Q: What chemical problem does this site pose?

A: The target, a membrane-bound, FAD-containing D-sorbitol dehydrogenase from Flavobacteriaceae, presents aromatic and aliphatic side chains interspersed with charged ones. A binder has to cover the oily patches while accommodating charges that are costly to take out of water.

Q: The target sequence is: METYQENLNVFLDLSVVLTDFSSYELQGTGQLEAYYSTIIDVIGESNMVEVLDAFTLAKTNANGNETELEKQIRIQLLSNDKLGPITRNIIKMWFIGNWYQLPNIWRETYGAYEKDETFVVSAIAYTEGLLWPTIGSHPPGAKAPGYATWIDAPQISKV

The starting design, a 64-residue minibinder, is: SALEELEIAFRQGLPELADELVELVEKGIMSIAEAKEFFKEGAEALIEIYRKKKRKIKEEEEED

The predicted pose of the binder on its target:
Amino acid sequence: METYQENLNVFLDLSVVLTDFSSYELQGTGQLEAYYSTIIDVIGESNMVEVLDAFTLAKTNANGNETELEKQIRIQLLSNDKLGPITRNIIKMWFIGNWYQLPNIWRETYGAYEKDETFVVSAIAYTEGLLWPTIGSHPPGAKAPGYATWIDAPQISKV
Amino acid sequence: SALEELEIAFRQGLPELADELVELVEKGIMSIAEAKEFFKEGAEALIEIYRKKKRKIKEEEEED
């Protein structure tokens, strides 16, 4: 039974490995808790614990070796039938700021959560995703300052 | 409208690029660090294409 803060710290560590950004850079986005909460909403706490446990196993097997850690990420997460699609979505969420609905076959096999839909996590997440600060630009369709109206409705409005 | 269609196409291109690069990482062909750099470069190319097409659409609208 891990505390919220302990799980959040594991998620941050996982995110550093998955994105190749520093802990400082990821925390600087201000999105860590929002992304963590989003994942819980769209796949459930039990599935999130499976992801974090697989990452912890990957770290244990790597024993401090960074090259072996990357190999273990492929084995324990990316190549896993259940955890791979989730992990790919976490990567996309950090870089783009969106959650994408999991593949239909995943949802049929492992369970469909109602909130698992494609959406912008927040307008701030879209403008503050790791891609945009890295390339020194606003997302296409965004006006500075502001959020582009051309891309809001199809990706945000899910009732 | 042409602008709405362009926006939709661009927004589909980013996750498709990310999925392709992550598949290469999964297969061991590419490292995570390499995929990050390729994604950055590919996203920059998509953005430049988007901006060019957006300017052309607006110019055509102004010409009637």

How are substitutions in the binder judged?

A: Each design is built on the best so far, called the reference, and compared with it. The structures and outcomes all come from computation, with no laboratory measurement behind them.

Q: What does Lys54Glu do?

A: Predicted affinity is essentially unchanged. Neither side chain makes steady contact with the target from this spot on the binder's second helix, which may be why reversing the charge matters little. The starting design remains the reference.

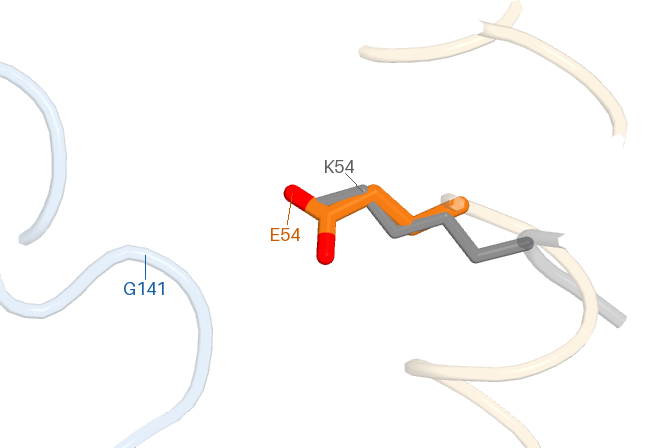
Lys54Glu is shown with target Gly141, with the old side chain gray, the new one orange and target residues blue. Each close-up shows one of several predicted models, with close polar atoms joined by dashes; the text goes by what most predictions agree on, which may be fewer bonds.

Q: And Val25Thr, on the first helix?

A: Predicted affinity is far lower, so valine stays. It only grazes target Glu70, Arg74 and Leu78, and the variant has no reliable binding pose. Trading a methyl for a hydroxyl may disturb hydrophobic packing, but such light contacts do not explain so large a loss.

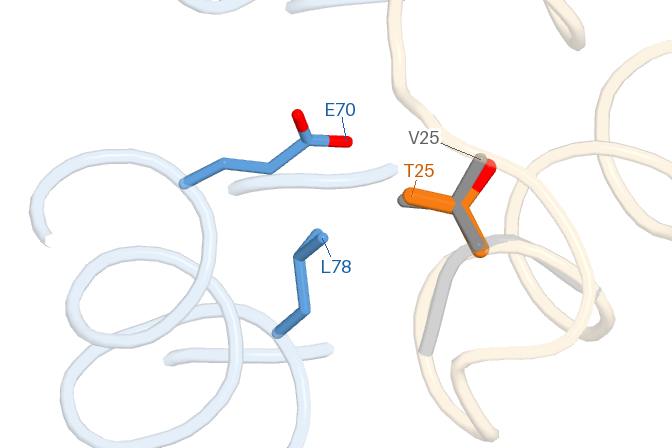
Val25Thr is shown with target Glu70 and Leu78.

Q: What about Val22Ile?

A: Predicted affinity is higher, and this becomes the reference. Isoleucine rests against target Arg88 and Ile91 as valine does, and binder Leu14 gains contact with target Ile96. The extra carbon plausibly fills the space better while keeping it nonpolar.

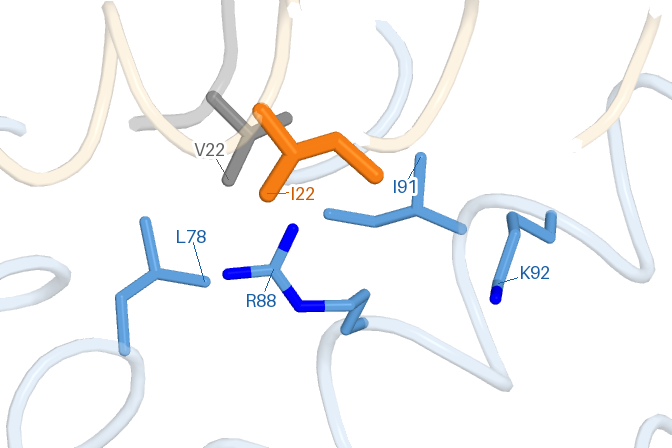
Val22Ile is shown with target Leu78, Arg88, Ile91 and Lys92.

Q: How does Ala33Ile + Glu44His fare?

A: It has lower predicted affinity and is set aside. Binder Ile33 presses on target Asp20, which alanine only brushes, and His44 skims target Ile135, where glutamate has no steady contact. Binder Leu14 loses target Ile96. A greasy group beside a carboxylate may be unfavorable, though neither substitution is isolated.

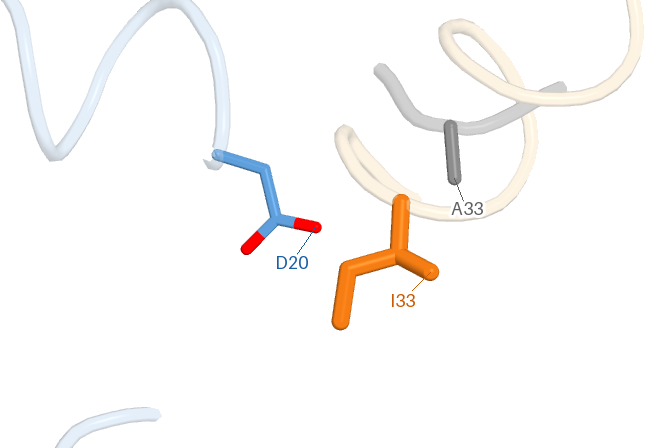
Ala33Ile is shown with target Asp20.

Q: Glu23Ala + Glu26Tyr + Ala33His + Ile47Phe?

A: Predicted affinity is lower, and the reference stands. Binder His33 gains a hydrogen bond to target Asp20, and Phe47 reaches target Trp132 and His138. However, Ala23 gives up a light touch on target Arg88, and Tyr26 packs against that arginine without glutamate's salt bridge. Removing both nearby acids may outweigh the gains.

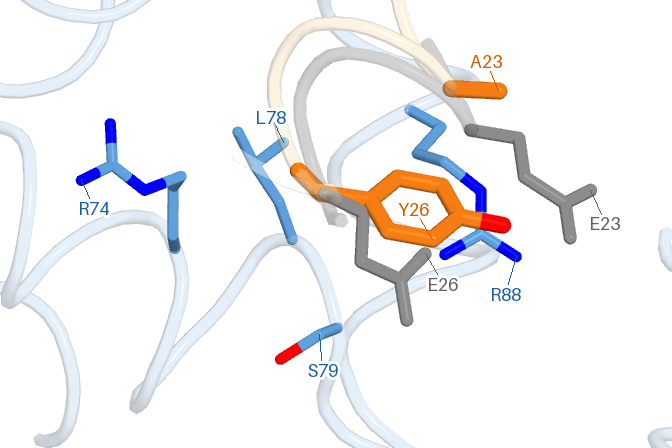
Glu26Tyr and Glu23Ala are shown with target Arg74, Leu78, Ser79 and Arg88.

Q: What happens with Glu26Lys + Lys40Ala?

A: The predicted affinity is much lower, so neither is kept. Binder Lys26 still lies against target Leu78 and Ser79, but a salt bridge to target Arg88 becomes a meeting of like charges. Ala40 contacts target Thr134, where lysine has no steady partner. Repulsion could contribute, but the pair cannot be separated.

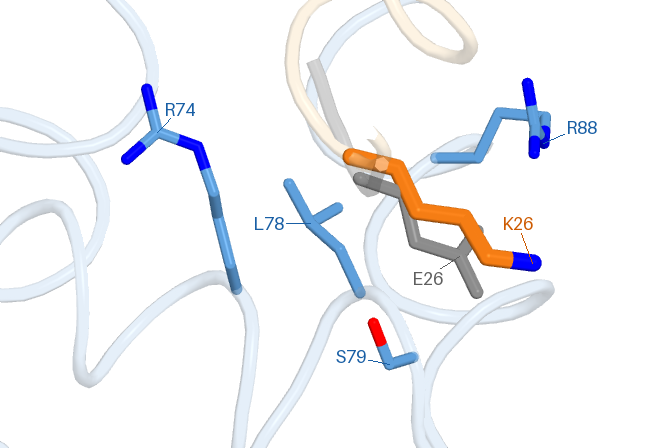
Glu26Lys is shown with target Arg74, Leu78, Ser79 and Arg88.

Q: And Glu7Phe + Pro15Lys + Glu26Lys + Ile32Phe?

A: Predicted affinity is higher, and all four enter the reference. Binder Phe7 meets target Tyr126, Gly141 and Trp150, where glutamate has no steady contact. Phe32 keeps isoleucine's packing and backbone hydrogen bond with target Glu70, and adds target Val17, Leu18, Ile73 and Leu78. The pose shifts, and binder Arg11 gains a hydrogen bond to target Asn98.

Binder Lys15 retains proline's contact with target Tyr100 but loses Ile96 and sits near target Lys92, while Lys26 again approaches target Arg88. Burying the new rings may offset these like charges, though no substitution earns the credit alone.

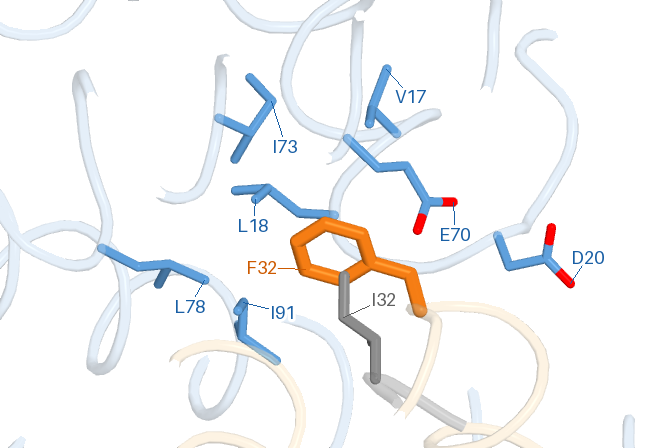
Ile32Phe is shown with target Val17, Leu18, Asp20, Glu70, Ile73, Leu78 and Ile91.

Q: What does Asp19Asn + Ser31Val give?

A: Lower predicted affinity, so the reference holds. Binder Asp19 forms salt bridges with target Arg88 and Lys92, plus a backbone hydrogen bond to Arg88. Neutral asparagine only packs and hydrogen-bonds with Lys92. Binder position 31, in the loop, has just glancing contacts either way, making the lost charge the likelier cause.

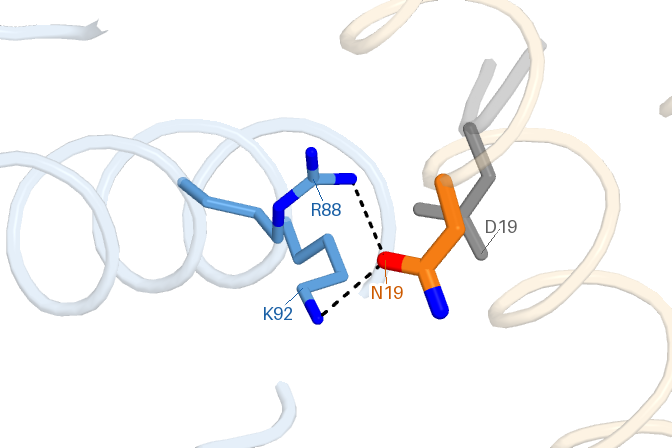
Asp19Asn is shown with target Arg88 and Lys92.

Q: How about Glu44Lys?

A: Predicted affinity stays about level, and glutamate is retained. Lysine gives up the packing on target Ile135 and the pose shifts, suggesting that this contact contributes little.

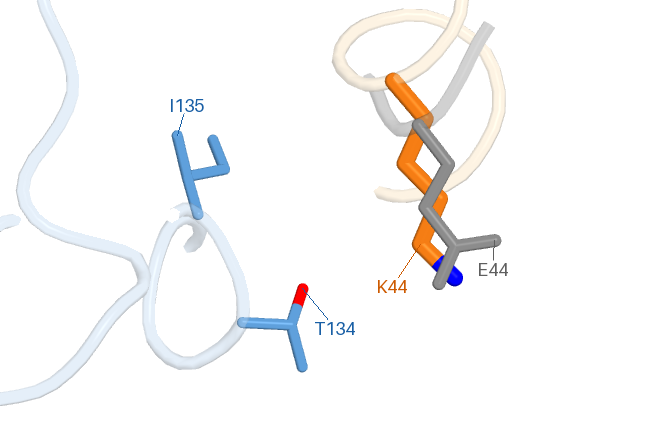
Glu44Lys is shown with target Thr134 and Ile135.

Q: Glu23Trp + Phe32Tyr + Ala33Arg + Lys36Tyr?

A: Predicted affinity is far lower, and the design is dropped. It has no dependable pose from which to read new contacts. The substitutions remove the acid and base that form salt bridges from binder Glu23 to target Arg88 and from binder Lys36 to target Asp20, and add a hydroxyl to the well-packed Phe32 ring. Any of these might contribute.

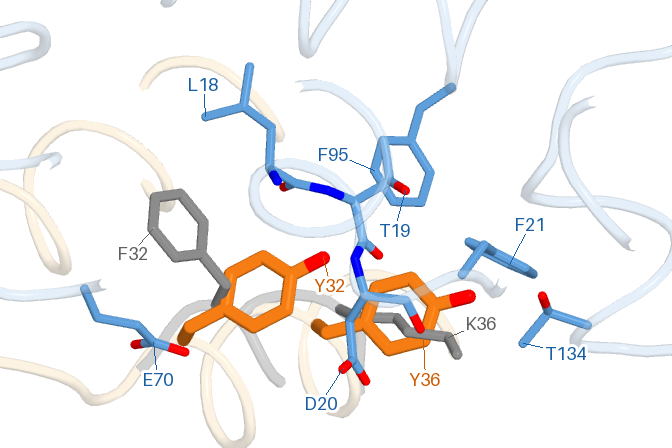
Phe32Tyr and Lys36Tyr are overlaid on the reference pose with target Leu18, Thr19, Asp20, Phe21, Glu70, Phe95 and Thr134.

Q: What does Lys15Asp do?

A: Predicted affinity is about the same, so lysine stays. Aspartate turns the like-charge encounter with target Lys92 into a salt bridge and still touches target Tyr100. But the pose shifts, binder Phe10 loses target Pro140, and binder Arg51 loses its hydrogen bond to target Ser137. The local gain may be cancelled elsewhere.

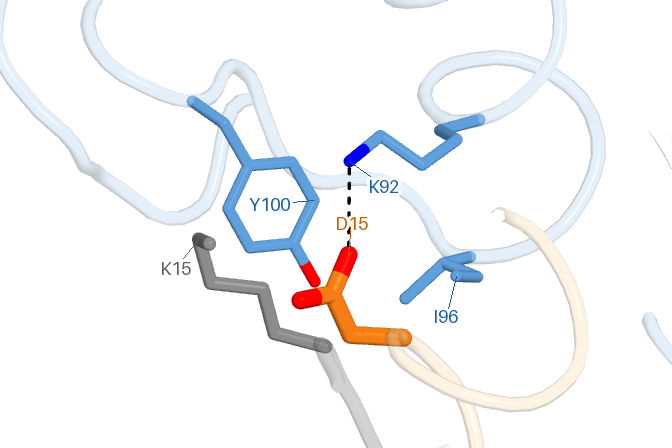
Lys15Asp is shown with target Lys92, Ile96 and Tyr100.

Q: And Asp19Gln + Lys54Glu?

A: This pair has far lower predicted affinity and is discarded. Binder Gln19 hydrogen-bonds to target Lys92 but forfeits aspartate's salt bridges. Glu54 loses only a faint contact with target Ala144, and that substitution makes little difference in the starting design, so suspicion falls on position 19.

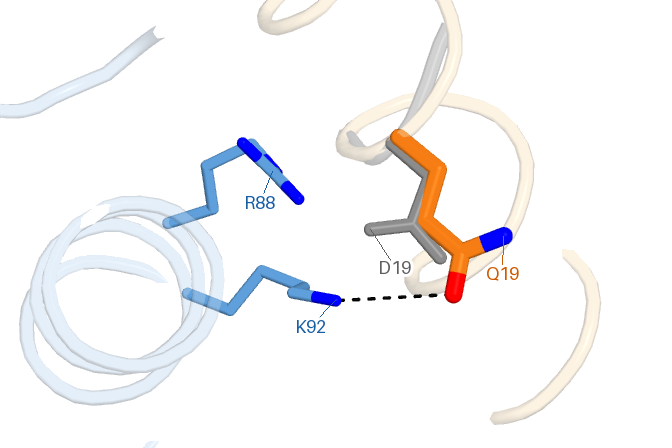
Asp19Gln is shown with target Arg88 and Lys92.

Q: How does Phe32Tyr + Glu44Thr compare?

A: Predicted affinity is lower, leaving the reference in place. Binder Tyr32 hydrogen-bonds to the backbone of target Glu70 but loses target Val17 and Ile73. Thr44 leaves target Ile135, and binder Phe39 leaves target Ile96, although binder Ile22 gains target Lys92. Since Glu44Lys sheds Ile135 at little cost, a hydroxyl ill-suited to the oily pocket is the stronger candidate.

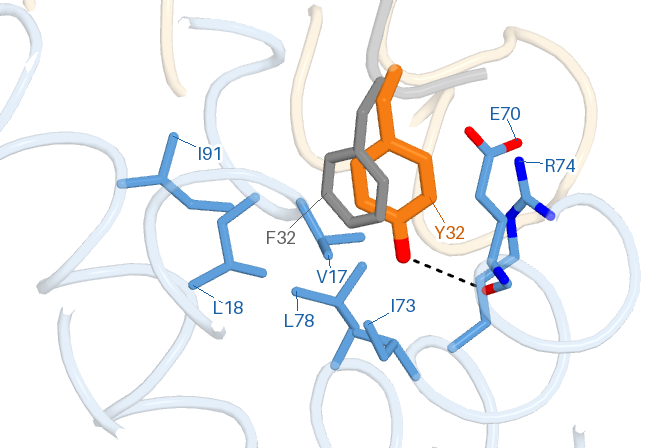
Phe32Tyr is shown with target Val17, Leu18, Glu70, Ile73, Arg74, Leu78 and Ile91.

Q: Asp19Ser + Ile22Val + Phe32Trp + Lys54Leu?

A: Predicted affinity is much lower, and none is carried forward. No trustworthy pose emerges. The binder loses its charge at 19, reverses the favorable substitution at 22 and takes a ring at 32 that may be too large, but their shares of the loss are unknown.

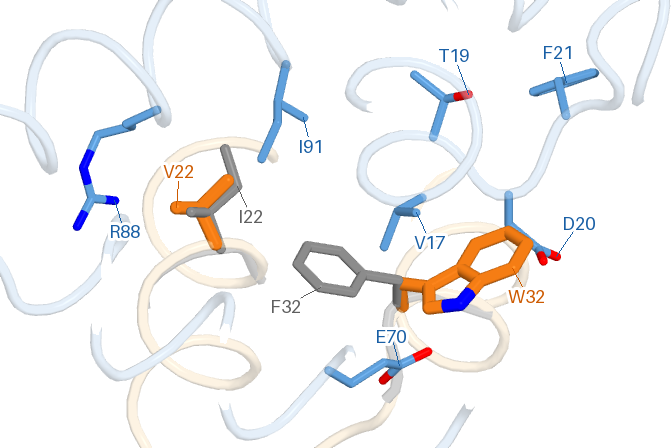
Phe32Trp and Ile22Val are overlaid on the reference pose with target Val17, Thr19, Asp20, Phe21, Glu70, Arg88 and Ile91.

Q: What about Ala18Leu + Ile47Phe?

A: Predicted affinity is higher, making this the new reference. At binder position 18, alanine reaches only target Lys92, while leucine also reaches target Phe95 and Ile96. Binder Phe47 keeps target Trp132 and Pro140 and adds Ile135. Binder Phe10, Phe39 and Lys40 lose target Pro140, Ile96 and Ile135 respectively, so the larger side chains seem to take over those surfaces, perhaps covering them better. Ile47Phe also appears in an earlier losing combination, and its own contribution is unresolved.

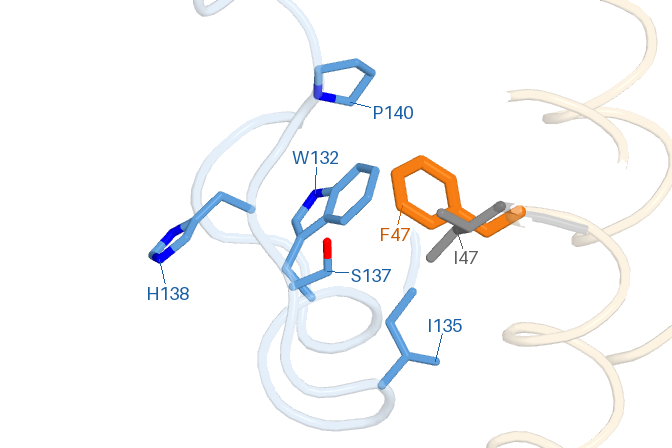
Ile47Phe is shown with target Trp132, Ile135, Ser137, His138 and Pro140.

Q: And Ala33Arg + Lys36Tyr + Phe39Tyr + Phe47Tyr?

A: Lower predicted affinity keeps these out of the reference. Binder Arg33 takes over the salt bridge to target Asp20 from Lys36, while Tyr36 packs on target Leu18, Thr19, Asp20 and Phe95. Binder Tyr39 trades target Leu131 for Thr134, and Tyr47 loses target Pro140. In the shifted pose, binder Arg11 gains target Ile96 as Leu14 loses it. The hydroxyls may fit these nonpolar surfaces poorly.

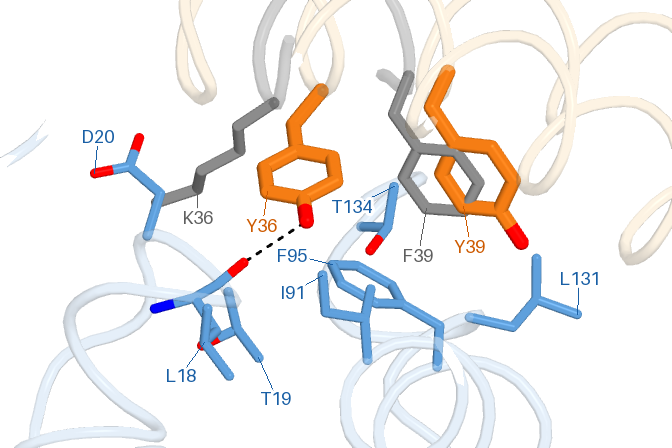
Lys36Tyr and Phe39Tyr are shown with target Leu18, Thr19, Asp20, Ile91, Phe95, Leu131 and Thr134.

Q: Phe10Thr + Asp19Gln + Val25Thr + Ala43Ile?

A: Predicted affinity is far lower, and the reference is unchanged. The pose is too uncertain to interpret. Binder Phe10 and Ala43 only skim the surface around target Leu131 beforehand. Val25Thr is costly alone and Asp19Gln removes the charge facing target Arg88 and Lys92, so both are plausible causes.

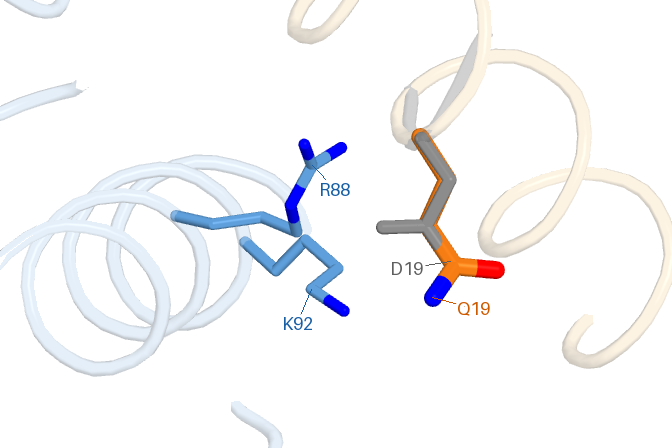
Asp19Gln is overlaid on the reference pose with target Arg88 and Lys92.

Q: What does Asp19Tyr do?

A: Predicted affinity is lower, so aspartate stays. Tyrosine keeps the backbone hydrogen bond to target Arg88 and packs against it, but the salt bridges to Arg88 and Lys92 disappear. Binder Arg11 also moves from target Ile96 and Asn98 to Trp150. Like the other replacements at 19, this suggests that the negative charge matters.

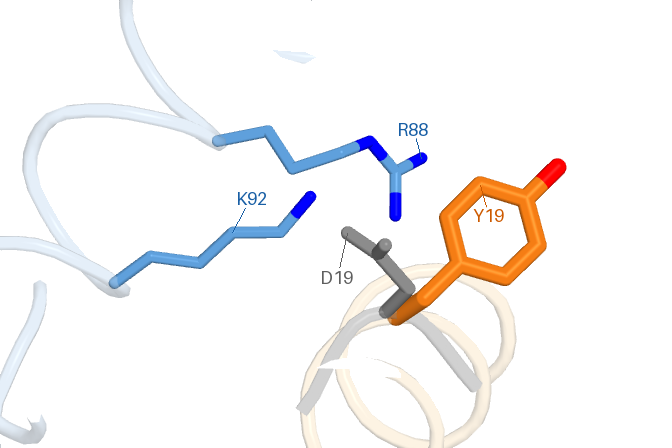
Asp19Tyr is shown with target Arg88 and Lys92.

Q: Which design is best overall?

A: The one carrying Glu7Phe + Pro15Lys + Ala18Leu + Val22Ile + Glu26Lys + Ile32Phe + Ile47Phe. Its interface is confidently modelled, and its predicted affinity is far higher than the starting design's.

Its sequence is: SALEELFIAFRQGLKELLDELIELVKKGIMSFAEAKEFFKEGAEALFEIYRKKKRKIKEEEEED

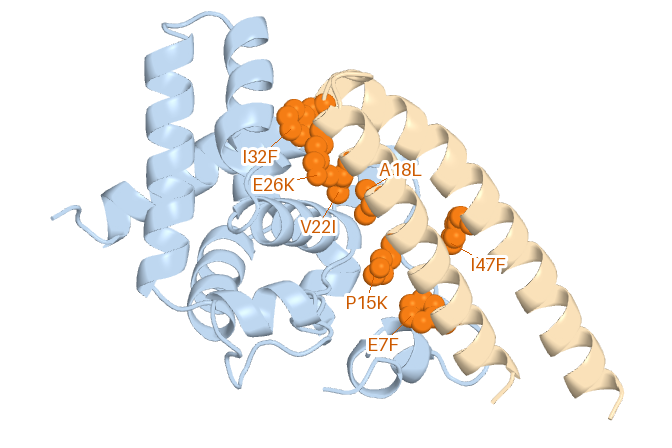
The final complex shows the target in pale blue and the binder in pale orange, with side chains that differ from the start as orange spheres.

Q: What does this target want from a binder?

A: The predictions favor nonpolar packing along both helices. On the first, binder Phe7 meets target Tyr126, Leu14 and Leu18 cover target Ile96, and Ile22 rests on target Arg88 and Ile91. On the second, binder Phe32 fills the pocket by target Val17, Leu18 and Ile73, Phe39 covers target Phe95 and Leu131, and Phe47 lies on target Trp132, Ile135 and Pro140. Of these, only Ile22 has an isolated predicted benefit.

Among charges, the best supported is binder Asp19, between target Arg88 and Lys92. The favored design also pairs binder Glu23 with target Arg88 and binder Lys36 with target Asp20, while binder positions 15, 44 and 54 tolerate charge reversal.

The predictions argue against neutral residues at binder position 19 and threonine at 25. Less firmly, because they come in combinations, they disfavor tyrosine or tryptophan at 32 and tyrosine at 36, 39 and 47.